# Fitting a minibinder to an acyl-CoA thioesterase

The starting design is a 71-residue minibinder that lays its second strand alongside a strand of its target, an acyl-CoA thioesterase from Eubacteriales. All structures and outcomes here are computed predictions; no binding was measured.

Target sequence: METINERDMAFSRIESSVRMQPVHGNPQGTVHGGELIKFMEDTAGIAAMKHAGGNVVAARVDELVFHKPINIGSIVTFIAQVAYAGSTSMQVILTVVVHDLNNFEKSETALTAFFTMVHLDNNGRPKKIPTLKFNTDIESELYALGEKKYNENKNKPNTY

Starting design: GERVFLLIQDPDDPTIYYGYYLNVDKLTPEERELLQKTIAAYEKAEETGSPDDFAEFNALGHELIAMIWSR

Predicted structure:
Amino acid sequence: METINERDMAFSRIESSVRMQPVHGNPQGTVHGGELIKFMEDTAGIAAMKHAGGNVVAARVDELVFHKPINIGSIVTFIAQVAYAGSTSMQVILTVVVHDLNNFEKSETALTAFFTMVHLDNNGRPKKIPTLKFNTDIESELYALGEKKYNENKNKPNTY
Amino acid sequence: GERVFLLIQDPDDPTIYYGYYLNVDKLTPEERELLQKTIAAYEKAEETGSPDDFAEFNALGHELIAMIWSR
């Protein structure tokens, strides 16, 4: 049986669109930050699982800048893709997009963040992942961003 | 082991949040005690909805992270 040695960057790309419901809101009528992060982490995790072929955990997330509140009733799209693959870890770029209700294509990026995801074996130990293959200039730029983030994170404390 | 996700706001810029994935098994006893105080403060803040109670939660959270990072 052959192990998968590499995967295309495009393979891990996923997106998920959600209409924000009152249950996701705070008393002020905007989406609770904790609910947004749950959607973000879930989407980033699925992208990482697609690349790795198995279980992953989140080990780190970027600081999050919410320039504007997101209103209940808004349609929000979460877009994730593995941008960099190390030996057992991945930098997943996650973009949150808010759509205009009257023109879906008219949208605004609310934030972009990297998640560090780690592939685990059945005993909870880090496990080797396929290498990342990329073919376009856009993908090369994503890889460069992910590599930069990976290198920046090496010097930060890790409680994982 | 037990894992906790701590989401705290920047003390000076309310648009900035920091998320930390903590493994409780890797915390010192002092850090675990501060974590429990932080959790209790969060639960109180959720119950009351008070901005002052959320500020206390954020302050304890930042103190915990500073303690972990100082070692």

The binder's T15 and Y17 pair backbone to backbone with target F66 and L64, while its Y21 lies against target A58 through V61 and hydrogen-bonds to target E41. From the first strand, R3 bonds to the backbone of target A58, and F5 and L7 cover target I37. In the second helix, I68 and W69 meet the target's C-terminal loop.

## Step 1

What follows from R to Y at position 3 and Y to R at position 17?

Prediction: The modelled interface deteriorates, and the starting design remains the running best. Before, R3 bonds to target A58 and Y17 rests on target F66; afterwards, the binder cannot be placed reliably. Either change could be responsible.

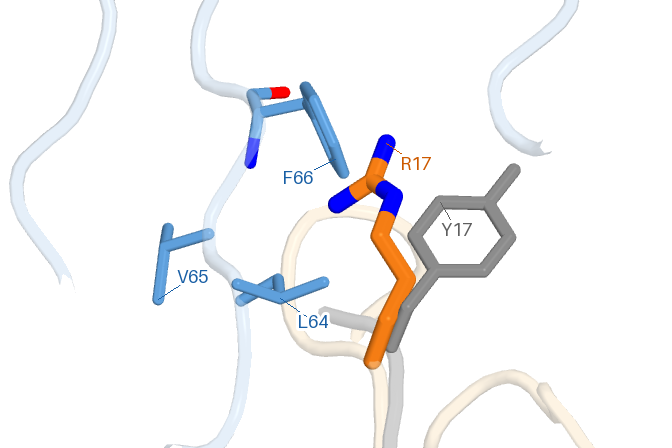
Y to R at position 17, overlaid on the earlier pose, with the old side chain gray, the new one orange and target L64, V65 and F66 blue. These views use one predicted model apiece and draw its polar contacts as dashes; the text follows the consensus of the predictions, so the two can differ.

## Step 2

How does the design fare with I to T at position 16 and W to E at position 69?

Prediction: The modelled interface improves, and both changes carry forward. On the second strand, position 16 shifts from target V65 to E63. Where W69 lay against target P157, E69 forms a salt bridge with target R60, contacts K156 and hydrogen-bonds to Y160. Binder G19 also gains a backbone bond with target V61. An acid plausibly suits this basic patch, though neither change is tested alone.

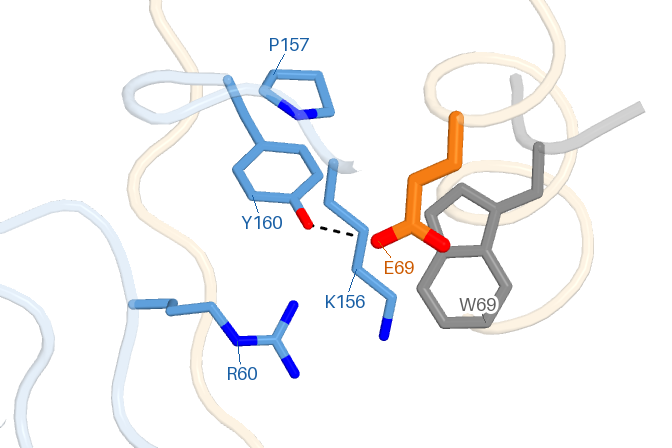
W to E at position 69, with target R60, K156, P157 and Y160.

## Step 3

What about T to L at position 15 and G to E at position 19?

Prediction: The modelled interface deteriorates sharply. Loop residue T15 and strand residue G19 had paired with target F66 and V61, but now no dependable pose emerges. Position 19 may lack room for glutamate.

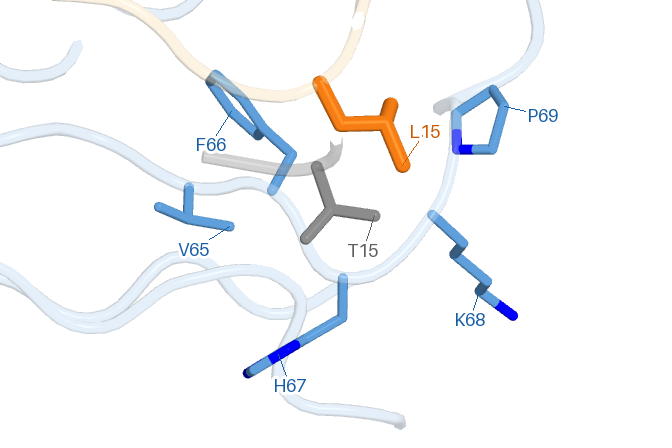
T to L at position 15, with target V65 through P69.

## Step 4

What comes of T to M at position 15, Y to E at position 20 and L to M at position 22?

Prediction: Together, they make the modelled interface deteriorate. M15 keeps its backbone bond and adds packing against target F66, K68 and P69. On the second strand, however, position 20 leaves target R60 and Y160, and position 22 also leaves Y160. Those losses may outweigh the gain.

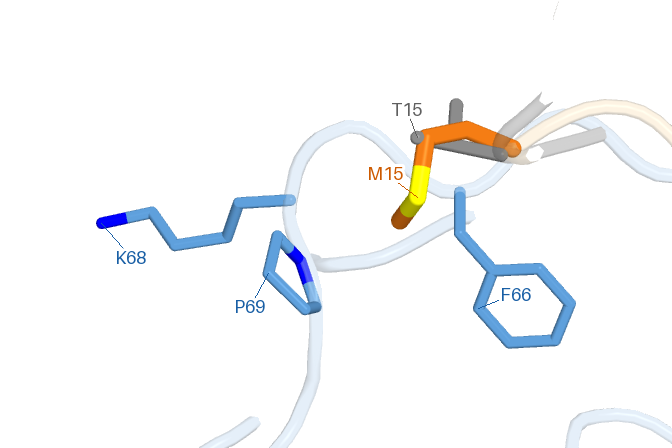
T to M at position 15, with target F66, K68 and P69 and the old binder overlaid on the new pose.

## Step 5

What happens with T to V at position 15, G to E at position 19 and I to W at position 68?

Prediction: The modelled interface deteriorates greatly. The old residues met target F66, V61 and Y160, respectively; the variant's placement is uncertain. E19 recurs from step 3, which strengthens the suspicion of crowding without proving it.

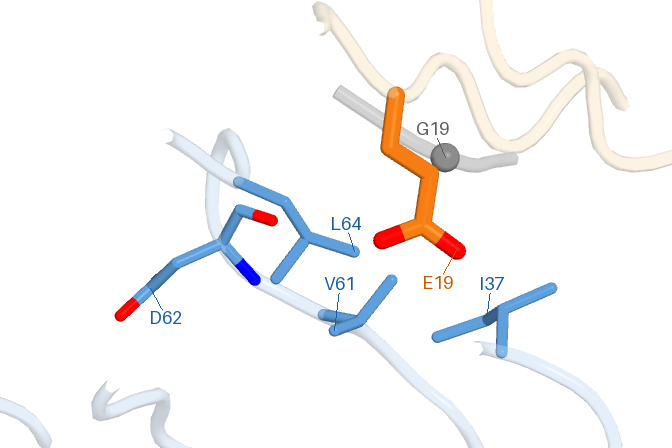
G to E at position 19, with target I37, V61, D62 and L64.

## Step 6

What does R to F at position 3 do?

Prediction: This change alone makes the modelled interface deteriorate severely, leaving no trustworthy pose. Phenylalanine's side chain cannot donate arginine's hydrogen bond to the backbone of target A58, suggesting that this bond anchors the binder.

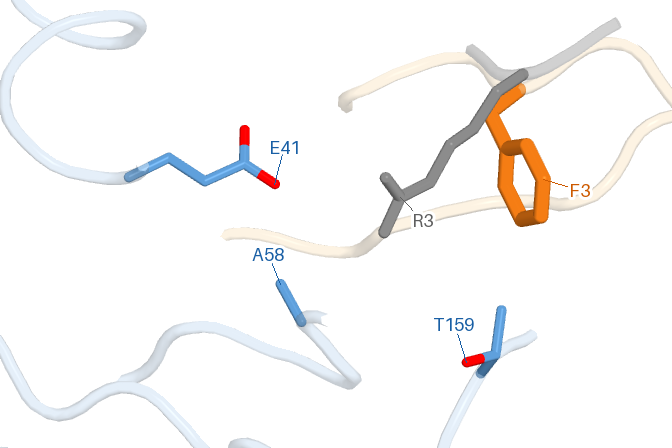
R to F at position 3, with target E41, A58 and T159.

## Step 7

How about R to L at position 3, Y to F at position 17 and I to F at position 68?

Prediction: The modelled interface deteriorates markedly. Contacts with target A58, L64, F66 and Y160 give way to an uncertain arrangement. Given step 6, losing R3 may suffice, so little can be inferred about either phenylalanine.

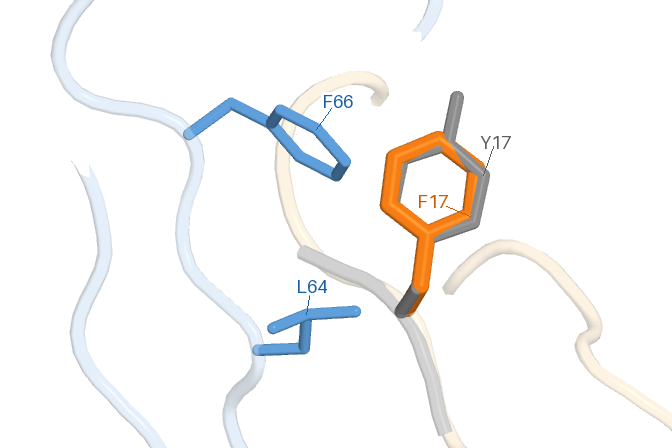
Y to F at position 17, overlaid on the earlier pose, with target L64 and F66.

## Step 8

What is the effect of L to I at position 22?

Prediction: The modelled interface improves, and I22 joins the running best. Leucine rested against target Y160, whereas isoleucine only grazes it, and binder N23 loses its backbone bond there. The contacts do not explain the gain; isoleucine's preference for strands might.

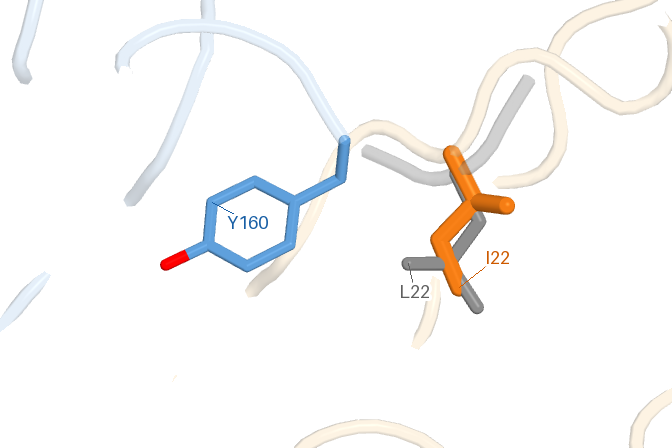
L to I at position 22, with target Y160.

## Step 9

What follows from Y to E at position 42, in the first helix?

Prediction: The modelled interface deteriorates sharply. Neither residue keeps in contact with the target, yet binder L7 and Y17 lose packing against target L64, and T16 leaves target E63. Replacing a ring with a charge may disturb the binder's own fold.

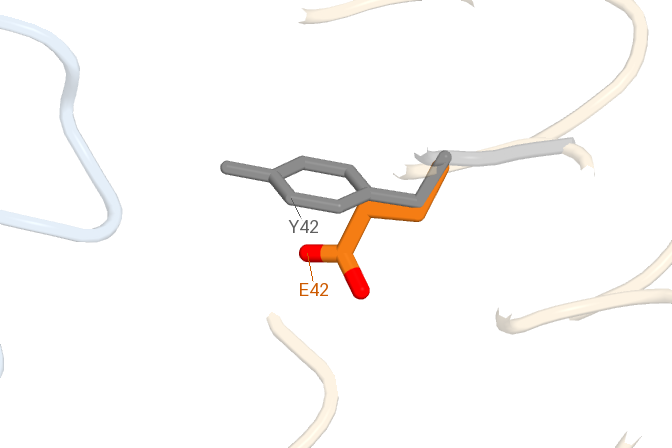
Y to E at position 42, with the old binder overlaid on the new pose and no target residue near enough to draw.

## Step 10

What results from T to N at position 15, Y to N at position 18 and E to A at position 47?

Prediction: The modelled interface improves, so all three are kept. On the second strand, N18 trades tyrosine's packing against target D62 and E63 for a hydrogen bond to the E63 backbone. Position 15 loses its bond with target F66, and position 47, in the first helix, has no lasting target contact either way. A small amide may suit this acidic edge, but the credit cannot be assigned.

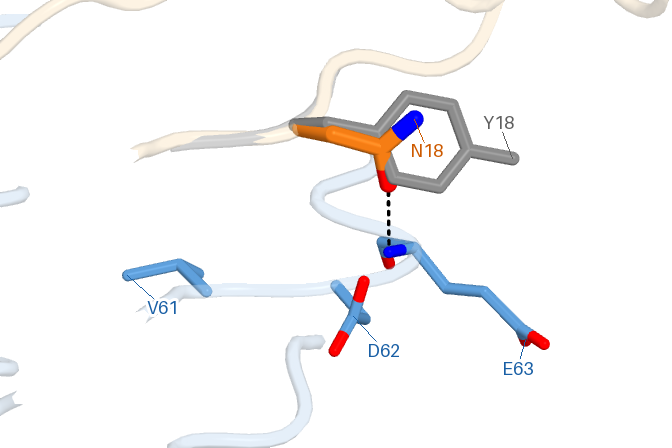
Y to N at position 18, with target V61, D62 and E63.

## Step 11

How do T to W at position 16 and I to W at position 22 fare?

Prediction: With this pair, the modelled interface deteriorates greatly. The compact originals sat against target E63 and Y160; the variant finds no convincing pose. One or both tryptophans may be too bulky.

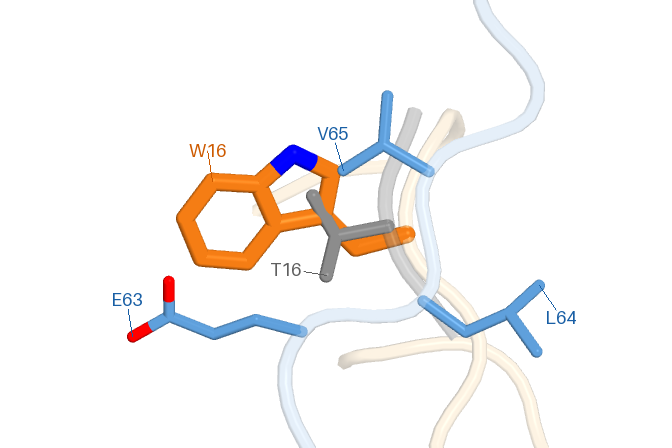
T to W at position 16, overlaid on the earlier pose, with target E63, L64 and V65.

## Step 12

What does Y to M at position 17 do?

Prediction: The modelled interface deteriorates severely, and placement becomes unreliable. Y17 paired with the backbone of target L64 and lay against L64 and F66. Methionine offers the same backbone, so the missing aromatic side chain probably matters, consistent with step 1.

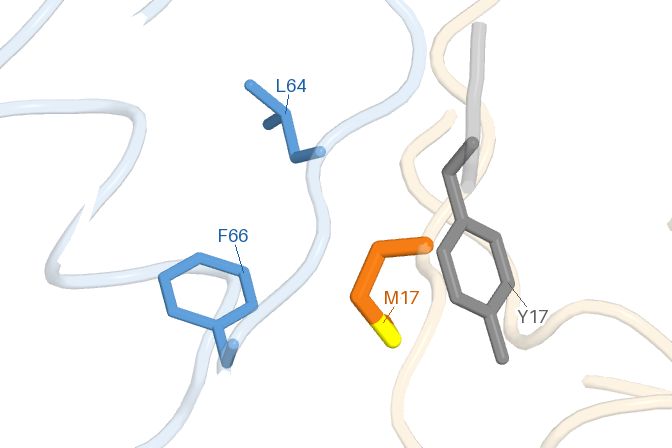
Y to M at position 17, with target L64 and F66.

## Step 13

What comes of K to S at position 26 and E to W at position 69?

Prediction: The modelled interface deteriorates markedly. Loop position 26 only brushes target T159 with either residue. W69 still contacts target K156 and P157 and bonds to the P157 backbone, but the salt bridge to R60 and hydrogen bond to Y160 vanish. Alongside step 2, this points to glutamate's value.

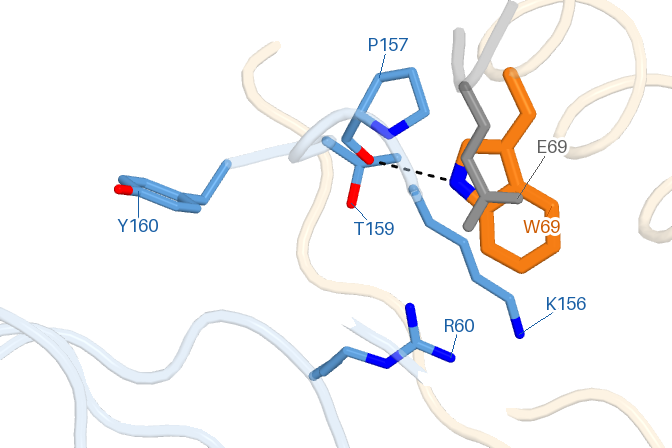
E to W at position 69, with target R60, K156, P157, T159 and Y160.

## Step 14

What about R to V at position 3, K to H at position 26 and I to L at position 65?

Prediction: The modelled interface deteriorates steeply, with no reliable pose. Valine cannot reproduce R3's bond to target A58, a likely cause, although altering the second helix where I65 meets target Y160 could contribute.

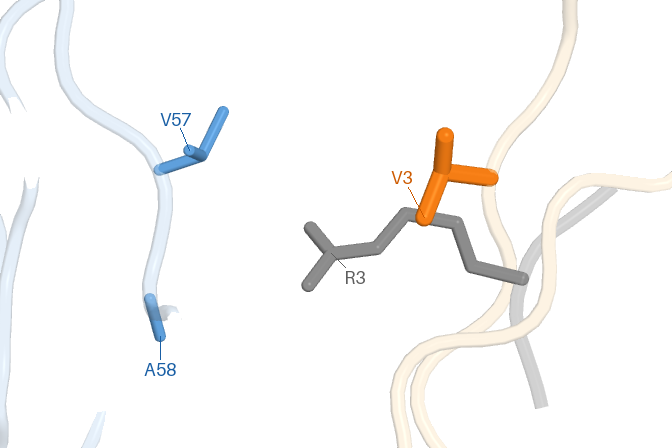
R to V at position 3, with target V57 and A58.

## Step 15

What happens with Y to A at position 21, I to L at position 68 and E to G at position 69?

Prediction: The modelled interface deteriorates greatly, leaving the binder's position in doubt. Alanine cannot span target A58 through V61 or bond to E41, glycine cannot bridge to target R60, and leucine reshapes a side chain that met target Y160. These effects cannot be separated.

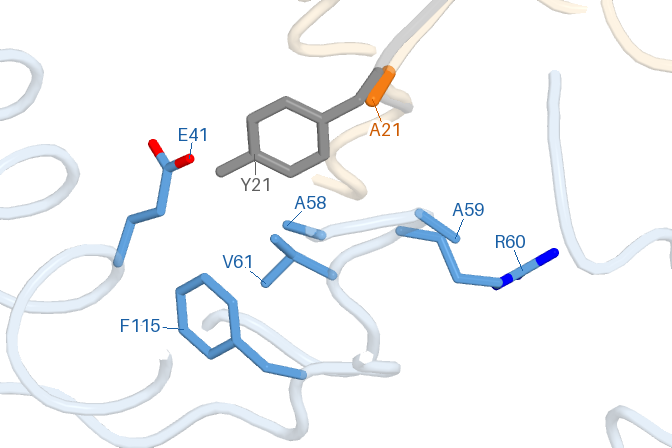
Y to A at position 21, overlaid on the earlier pose, with target E41, A58 through V61 and F115.

## Step 16

How does the design respond to Y to N at position 21 and E to K at position 69?

Prediction: Here the modelled interface deteriorates sharply, and no credible pose remains. Asparagine probably lacks tyrosine's reach toward target E41, while lysine turns the partner of target R60 into a like charge.

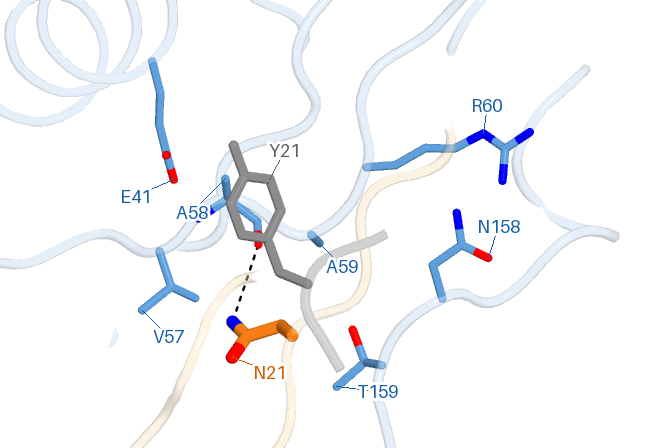
Y to N at position 21, with target E41, V57 through R60, N158 and T159.

## Step 17

What follows from Y to L at position 21, N to Q at position 23 and E to R at position 69?

Prediction: The modelled interface deteriorates severely, with placement again uncertain. N23 only skimmed target T159 and Y160. Likelier causes are that leucine lacks a hydroxyl for target E41 and that arginine may repel target R60.

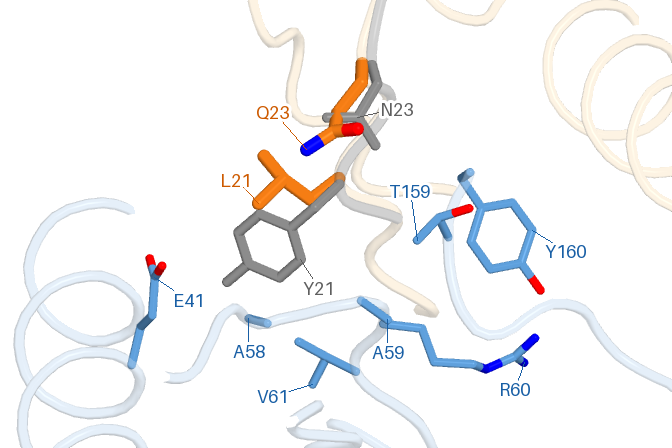
Y to L at position 21 and N to Q at position 23, overlaid on the earlier pose, with target E41, A58 through V61, T159 and Y160.

## What this target wants

The overall best carries the changes from steps 2, 8 and 10. Its modelled interface improves greatly on the start and is predicted with confidence.

Final design: GERVFLLIQDPDDPNTYNGYYINVDKLTPEERELLQKTIAAYEKAEATGSPDDFAEFNALGHELIAMIESR

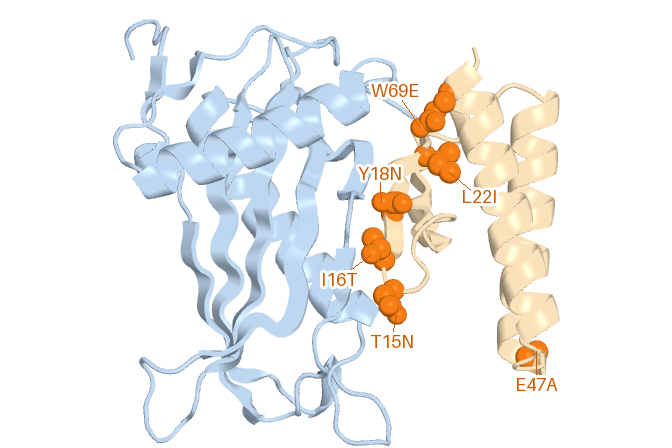
The final complex, with the target pale blue, the binder pale orange and side chains that differ from the start as orange spheres.

The predictions favor a binder strand paired with target A59, V61 and L64, carrying an aromatic ring at position 17 for target L64 and F66, and tyrosine at 21 for target E41. They favor arginine at 3 for the target A58 backbone, hydrophobic residues at 5 and 7 over target I37, and glutamate at 69 opposite target R60. Binder Y20, I22, I65 and I68 gather around target Y160, while small polar residues at 16 and 18 accompany glycine at 19.

Single changes argue against replacing R3, Y17 or Y42, even though Y42 lies outside the interface. Combined changes argue, less directly, against tryptophan at 16 or 22, glutamate at 19 or 20, smaller residues at 21, and removing or reversing the charge at 69.